# Antibody mutations against a bacterial HEPN domain-containing protein

Target, a HEPN domain-containing protein from bacteria: MNRARDWLEQARHNLRHAQGSLGLGDYAWACFAAQQAAEAALKGLHLARGQVAWGHSILDLLADLPEDVDVPEDLVEAAKVLDKYYIPTRYPDAHPAGPAARHYTRLEAEEALDLAQKILAFVEEKL

Starting antibody Fv, with heavy and light chains each numbered sequentially: VH: QVQLKESGPGLVAPSQSLSITCTVSGFSLTYYGVNWVRQPPGKGLEWLGMIDFGGSTSYNSALKSRLSISKDNSKSQVFLKMNSLHTDDTARYYCARSLVDAFGYWGQGTTLTVSS VL: DIQMTQSPASLSASVGETVTITCRASGNINKYLAWYQQKQGKSPQLLVYYTSTLRDGVPSRFSGSGSGTQYSLKINSLQPEDFGSYYCQHYYTDPYTFGGGTKLEIK

The predicted pose of the binder on its target:
């Protein structure tokens, strides 16, 4: 992705995917898509500030923001929760459609979605 | 800081056209959609339409034949145009920027009076 | 087009009470619902979006809930600063529409 607005569009799309997955009862997909929405949003913010950020950790992406960006304490906690939902492609047993999917709860998906929306709102306030 | 400010003619005769400009600062129109909302005196809120970050528009079905929304990203301006005004169009007109698709930031609004 | 029916149109309550405002959509809006507060003479302010996500800085005594066609805003332990008008609004499909509003007055 070459522009901050492309990352932001990806983040909005991933959030809508998470919202749709929650509505279908696909809670593992909702949690994963929520993490992906936060990741894309923060990569967009980094690029808008002249940085290219790598990796998948929401916590690291928040920590790597310039020091003049004030990151609220509750977003740091949100990042720790969302980081639990990142699933590397090399781990097919943990895949959202894999054998562990039925162990995800509606409560987890609702929380993940709420936290991802707060990360996206933070990014939209800082762009 | 995010700011939106509406400016318009204040008083317009019936059958004339309205043009209101929303001037924004503290953000780029290339990232956010802008919605237009009006409120007649003592009444509720009515959505008029929107322009998204990519320039696509949508409108209130009842008003669509009379409305046009456009923007100039480089001037940080969004434009609302409405034709064939009548006294029922008397209202306070707001522009609002999106926040996760909801209307997160509002201008203070500008009053339009349609009167002979 | 999806219409929003908001009730009650007006509501009187005392400080410390809990109040609930409801909105019914004429079709499924899939939780794409926001709540706005408007103080007299001021612009609307976003309180809640996507049914239940609080805007940053909104007190936790506000909560939103609902699904499908039925939605509500609950205000626990009402404070003097909470009086004003409240509007629901769907943003599922265009055109977007607002409810008729609820005027919340302190007894």

All structures and binding effects here are computational predictions, with no experimental measurement behind them.

## Heavy valine 100 to arginine, light tyrosine 50 to asparagine

Problem: How do these CDR-H3 and CDR-L2 mutations compare with the starting design, the first incumbent?

Solution: The mutant ranks far lower and is dropped. In the incumbent, heavy Val100 packs against target Leu120 and Ala121, its backbone hydrogen-bonding to Glu124, while light Tyr50 rests on target Gln19, Leu113 and Gln117. The mutant cannot be placed reliably. A long cation on a nonpolar patch and a lost aromatic ring are both plausible causes.

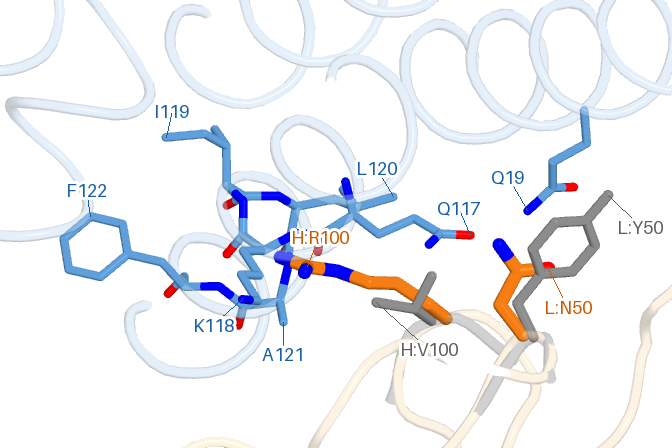
Heavy Arg100 and light Asn50 are overlaid on the earlier pose near target Gln19, Leu120 and Ala121, with old side chains gray, new ones orange and target residues blue. Here and below, any dashes link polar atoms that lie close in one sampled model; only those that persist from model to model count as bonds in the text.

## Heavy aspartate 101 to tryptophan

Problem: What does a large ring do at this CDR-H3 position?

Solution: Computed binding falls sharply, and the incumbent stays. Heavy Asp101 forms a salt bridge with target Arg16, whereas the mutant yields no dependable complex. Tryptophan removes the charge and adds bulk, either of which could be responsible.

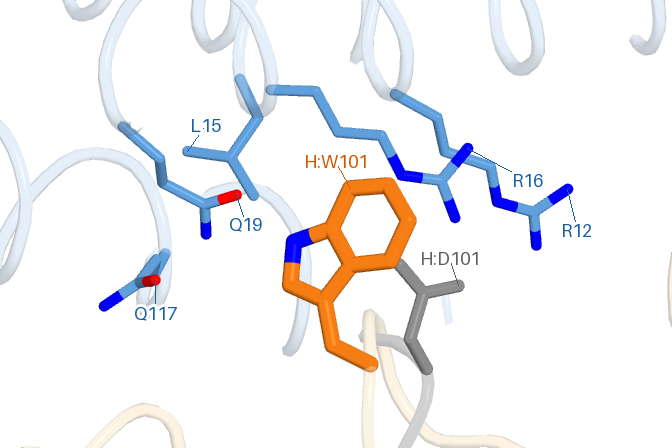
Heavy aspartate 101 to tryptophan is overlaid on the earlier pose near target Arg12, Leu15 and Arg16.

## Light tyrosine 32 to phenylalanine

Problem: Does this CDR-L1 residue need its hydroxyl?

Solution: The mutation is predicted to be tolerated, with no gain, and is not kept. Light Tyr32 both packs against and hydrogen-bonds to target Gln19. Phenylalanine gives up the bond but lies against Gln19 and Arg16, suggesting that the ring matters more than the hydroxyl.

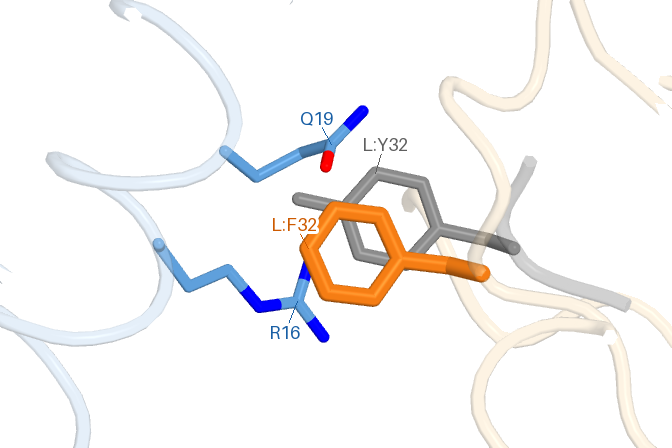
Light tyrosine 32 to phenylalanine is shown with target Arg16 and Gln19.

## Heavy tyrosine 31 to leucine

Problem: How does an aliphatic side chain fare here in CDR-H1?

Solution: It comes out ahead in the prediction and becomes the incumbent. Heavy Tyr31 covers target Ala4, Arg5, Leu8 and Leu127. Leucine keeps to Arg5 and Leu8 and preserves the backbone hydrogen bond to target Arg12. Elsewhere, heavy Leu99 gains packing on target Glu125, and light Tyr49 leaves target Gln117. The smaller side chain may fit this helix more comfortably despite covering less of it.

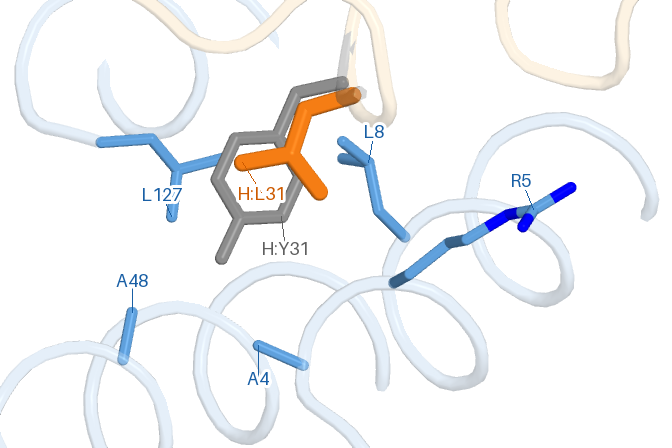
Heavy tyrosine 31 to leucine is shown with target Ala4, Arg5, Leu8 and Leu127.

## Heavy leucine 31 to phenylalanine, light tyrosine 32 to glutamine

Problem: What happens when CDR-H1 gains a ring and CDR-L1 loses one?

Solution: The pair is predicted to be very damaging and is discarded. Heavy Phe31 regains target Ala4 and Leu127, much like the original tyrosine, while light Gln32 only grazes target Gln19. The lost light-chain packing may contribute, but this mutant cannot separate the two effects.

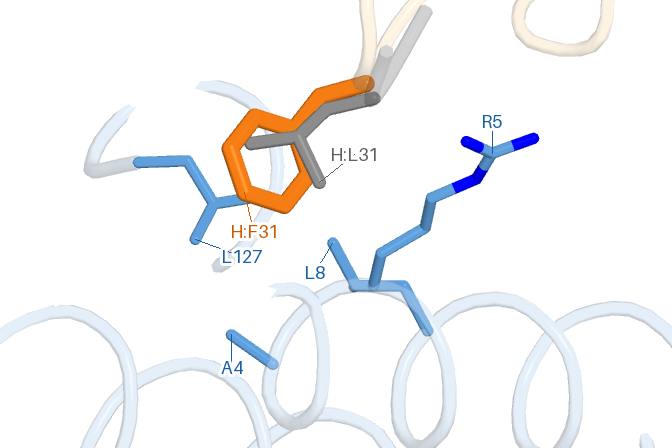
Heavy leucine 31 to phenylalanine is shown with target Ala4, Arg5, Leu8 and Leu127.

## Heavy threonine 30 to phenylalanine, light arginine 55 to tyrosine

Problem: How do aromatics serve at these CDR-H1 and CDR-L2 sites?

Solution: The mutant ranks far below the incumbent, which stands. Heavy Thr30 hardly reaches target Arg5, but light Arg55 makes a salt bridge with target Glu125. No credible pose emerges for the mutant. Removing that charge pair is a likely cost, though the bulk of heavy Phe30 could also interfere.

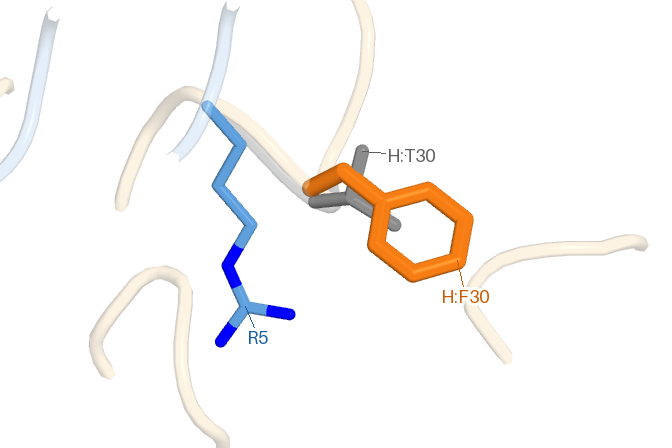
Heavy threonine 30 to phenylalanine is overlaid on the earlier pose beside target Arg5.

## Heavy phenylalanine 53 to glutamate

Problem: Can an acid replace this CDR-H2 ring?

Solution: Computed binding is essentially unchanged, so phenylalanine stays. Packing on target Arg5 and Glu9 gives way to a salt bridge with target Arg12. Light Lys31 also pairs with target Asp114, while heavy Asp101 loses target Arg16. These gains and losses appear to cancel.

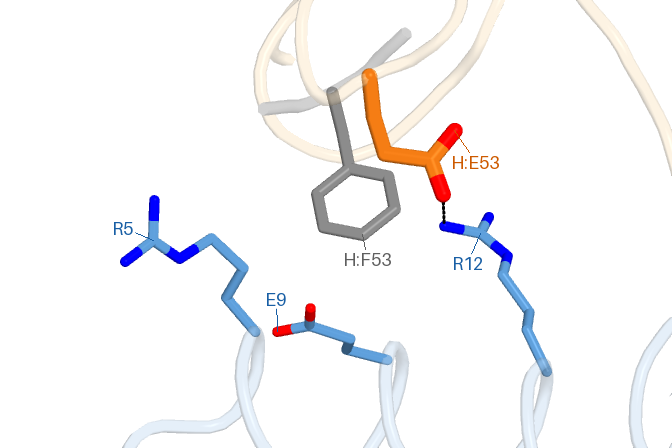
Heavy phenylalanine 53 to glutamate is shown with target Arg5, Glu9 and Arg12.

## Heavy threonine 30 to aspartate

Problem: What does a negative charge do at this CDR-H1 position?

Solution: Computed binding goes up, making this mutant the incumbent. Like threonine, heavy Asp30 only brushes target Arg5, so direct contact does not explain the gain, though longer-range attraction may help. Across the interface, the hydrogen bond to target Gln19 passes from light Tyr32 to light Tyr50, and heavy Arg97 loses its bond to the backbone of target Glu124.

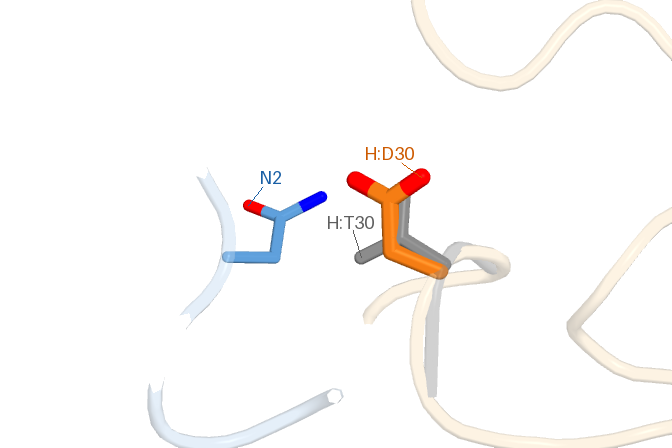
Heavy threonine 30 to aspartate is shown with target Asn2.

## Heavy valine 100 to asparagine, light threonine 53 to glutamine

Problem: How do amides fare at these CDR-H3 and CDR-L2 positions?

Solution: They come out far behind in the prediction and are not kept. The incumbent sets heavy Val100 against target Leu120 and Ala121, and light Thr53 against target Lys118; the mutant has no trustworthy pose. As with arginine, a polar residue at heavy 100 may suit that nonpolar patch poorly, but both mutants also carry a second mutation.

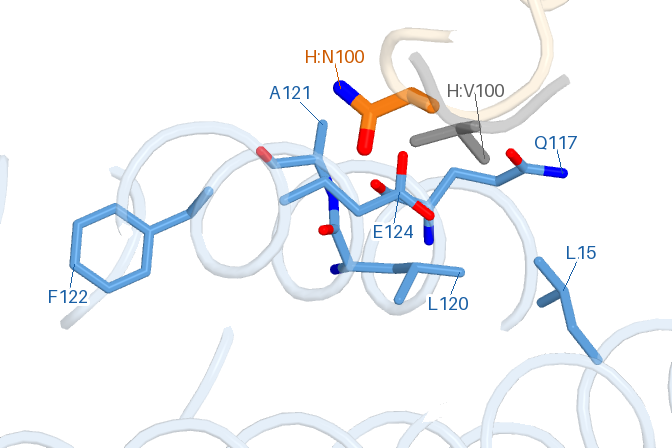
Heavy valine 100 to asparagine is overlaid on the earlier pose near target Leu120, Ala121 and Glu124.

## Heavy serine 56 to glycine

Problem: Does removing this CDR-H2 side chain matter?

Solution: The mutant ranks level with the incumbent, and serine is retained. Neither residue makes lasting contact with the target, which probably accounts for the indifference.

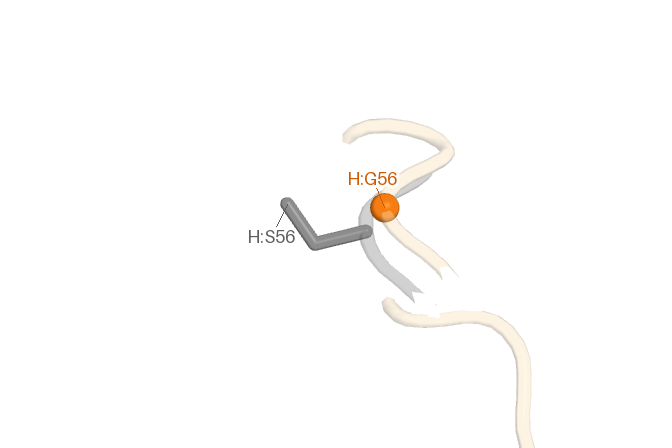
Heavy serine 56 to glycine is shown, with no target residue near enough to draw.

## Light tyrosine 32 to glutamine

Problem: What does this CDR-L1 mutation do on its own?

Solution: It is predicted to be damaging, so tyrosine remains. Light Gln32 trades the ring's packing on target Gln19 for a hydrogen bond, while light Asn30 loses its packing and light Tyr50 its bond to that same residue. Since phenylalanine is tolerated, a flat aromatic face seems more useful here than a polar group.

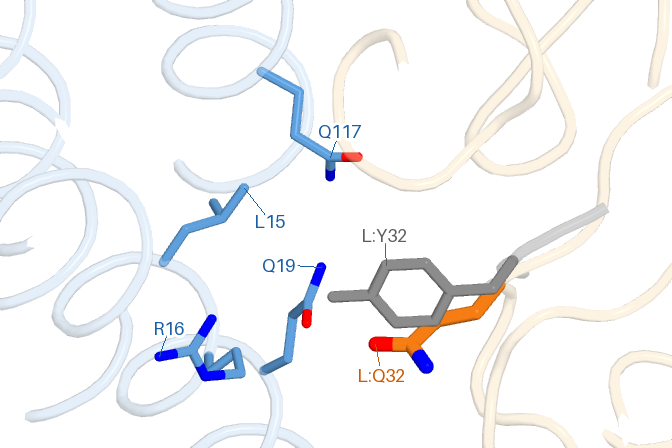
Light tyrosine 32 to glutamine is shown with target Leu15, Arg16 and Gln19.

## Heavy aspartate 30 to leucine, light tyrosine 32 to leucine

Problem: How does leucine fare in both CDR-H1 and CDR-L1?

Solution: Computed binding goes down, and the incumbent holds. Heavy Leu30 gains a backbone hydrogen bond to target Arg5 but lacks the acid's charge. Light Leu32 scarcely meets target Gln19, where the ring packs. Either mutation could account for the decline.

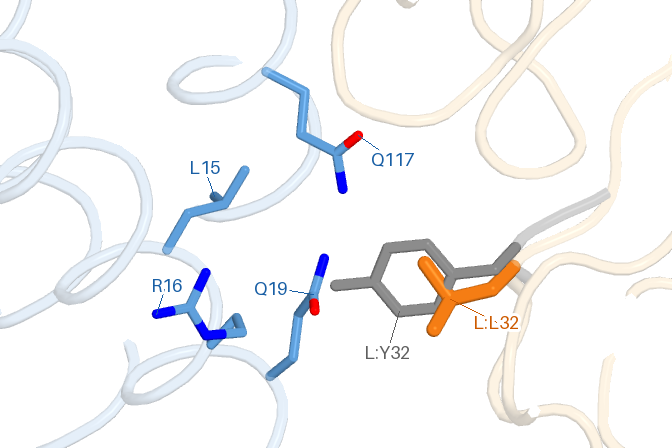
Light tyrosine 32 to leucine is shown with target Leu15, Arg16 and Gln19.

## Light tyrosine 50 to arginine

Problem: What follows from a positive charge at this CDR-L2 site?

Solution: The mutant ranks much lower and is set aside. Light Tyr50 hydrogen-bonds to target Gln19 and lies across Leu113, Asp114 and Gln117. With arginine, no convincing complex is found. Although it might in principle pair with target Asp114, its flexible chain probably cannot replace the ring's broad packing.

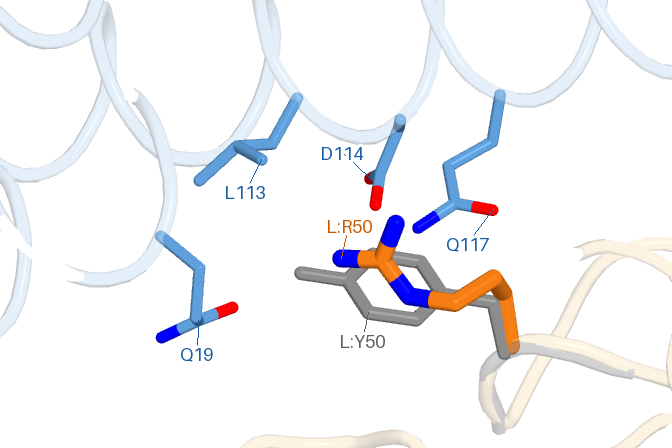
Light tyrosine 50 to arginine is overlaid on the earlier pose near target Gln19, Leu113, Asp114 and Gln117.

## Heavy aspartate 30 to threonine, heavy leucine 31 to phenylalanine

Problem: How do these neighbouring CDR-H1 mutations act together?

Solution: The pair comes out behind in the prediction and is dropped. Heavy Thr30 remains at the fringe of target Arg5. Heavy Phe31 adds target Met1 to the incumbent's packing on Arg5, Leu8 and Leu127, but heavy Tyr32 loses Leu127. The ring may crowd its neighbour, although undoing the favourable aspartate could explain the result alone.

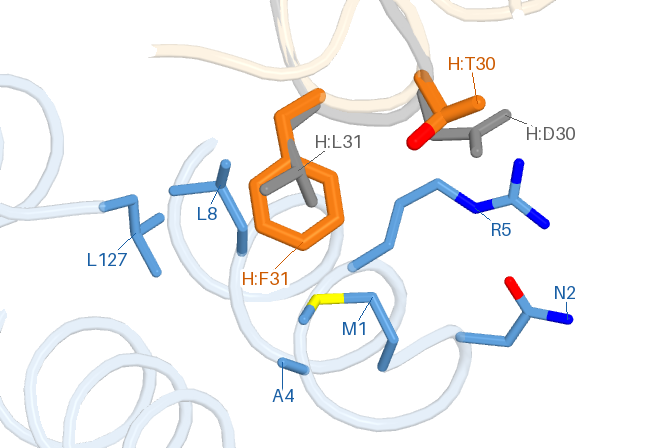
Heavy leucine 31 to phenylalanine and aspartate 30 to threonine are shown with target Met1, Arg5, Leu8 and Leu127.

## Light threonine 51 to alanine, light threonine 53 to serine

Problem: What comes of shrinking these CDR-L2 side chains?

Solution: The combination is predicted to be advantageous and becomes the incumbent. Light 51 has no persistent target contact either way, and light Ser53 packs on target Lys118 as threonine does. Heavy Arg97 recovers its hydrogen bond to the backbone of target Glu124. Local contacts do not explain the gain, and neither mutation can be credited alone.

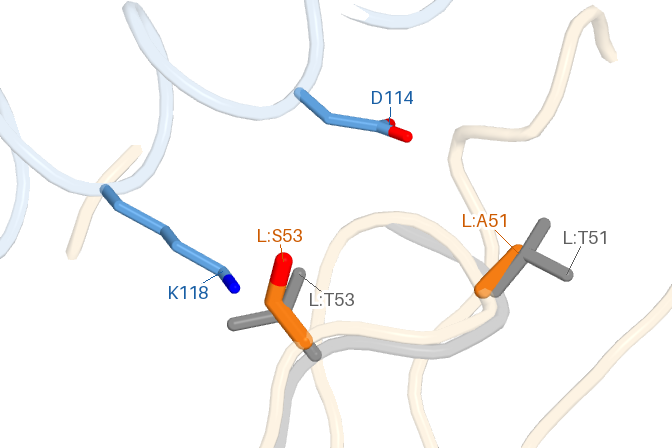
Light threonine 53 to serine and threonine 51 to alanine are shown with target Asp114 and Lys118.

## The final design and what the target wants

The best design carries heavy Asp30 and Leu31 with light Ala51 and Ser53. It ranks far higher than the start, and its interface is predicted with confidence.

Final sequence: VH: QVQLKESGPGLVAPSQSLSITCTVSGFSLDLYGVNWVRQPPGKGLEWLGMIDFGGSTSYNSALKSRLSISKDNSKSQVFLKMNSLHTDDTARYYCARSLVDAFGYWGQGTTLTVSS VL: DIQMTQSPASLSASVGETVTITCRASGNINKYLAWYQQKQGKSPQLLVYYASSLRDGVPSRFSGSGSGTQYSLKINSLQPEDFGSYYCQHYYTDPYTFGGGTKLEIK

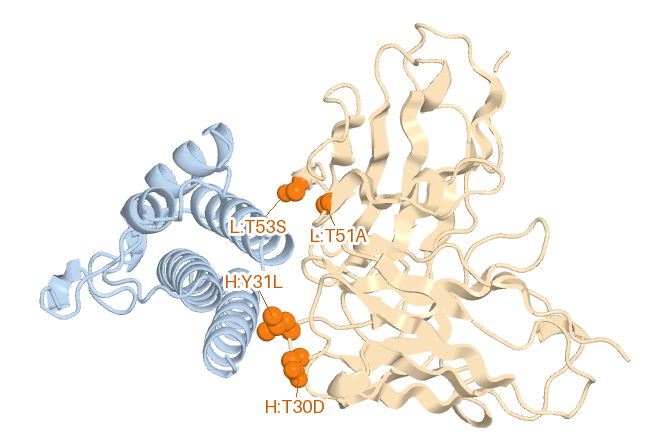
The final complex shows the target in pale blue, the binder in pale orange and the mutated side chains as orange spheres.

Around target Arg5 and Leu8, the predictions favor leucine over tyrosine at heavy 31, with aspartate beside it at heavy 30. Heavy 53 accepts either a ring on target Arg5 and Glu9 or an acid paired with Arg12.

Along the target's last helix, they favor keeping nonpolar heavy Leu99 and Val100 against Ala121, with the valine also covering Leu120. Heavy Tyr32, Arg97 and the Val100 backbone hydrogen-bond to target Glu124, while heavy Tyr105 and light Arg55 engage target Glu125. Most of these residues are not tested individually.

Near target Gln19, the predictions favor an aromatic ring at light 32 and tyrosine at light 50, which also spans target Leu113, Asp114 and Gln117. Nearby, light Lys31 pairs with target Asp114, and small residues at light 51 and 53 are favored together.

The clearest predicted liabilities are tryptophan at heavy 101, arginine at light 50 and glutamine at light 32. Polar residues at heavy 100 and loss of light Arg55 are also suspect, though that evidence comes only from double mutants.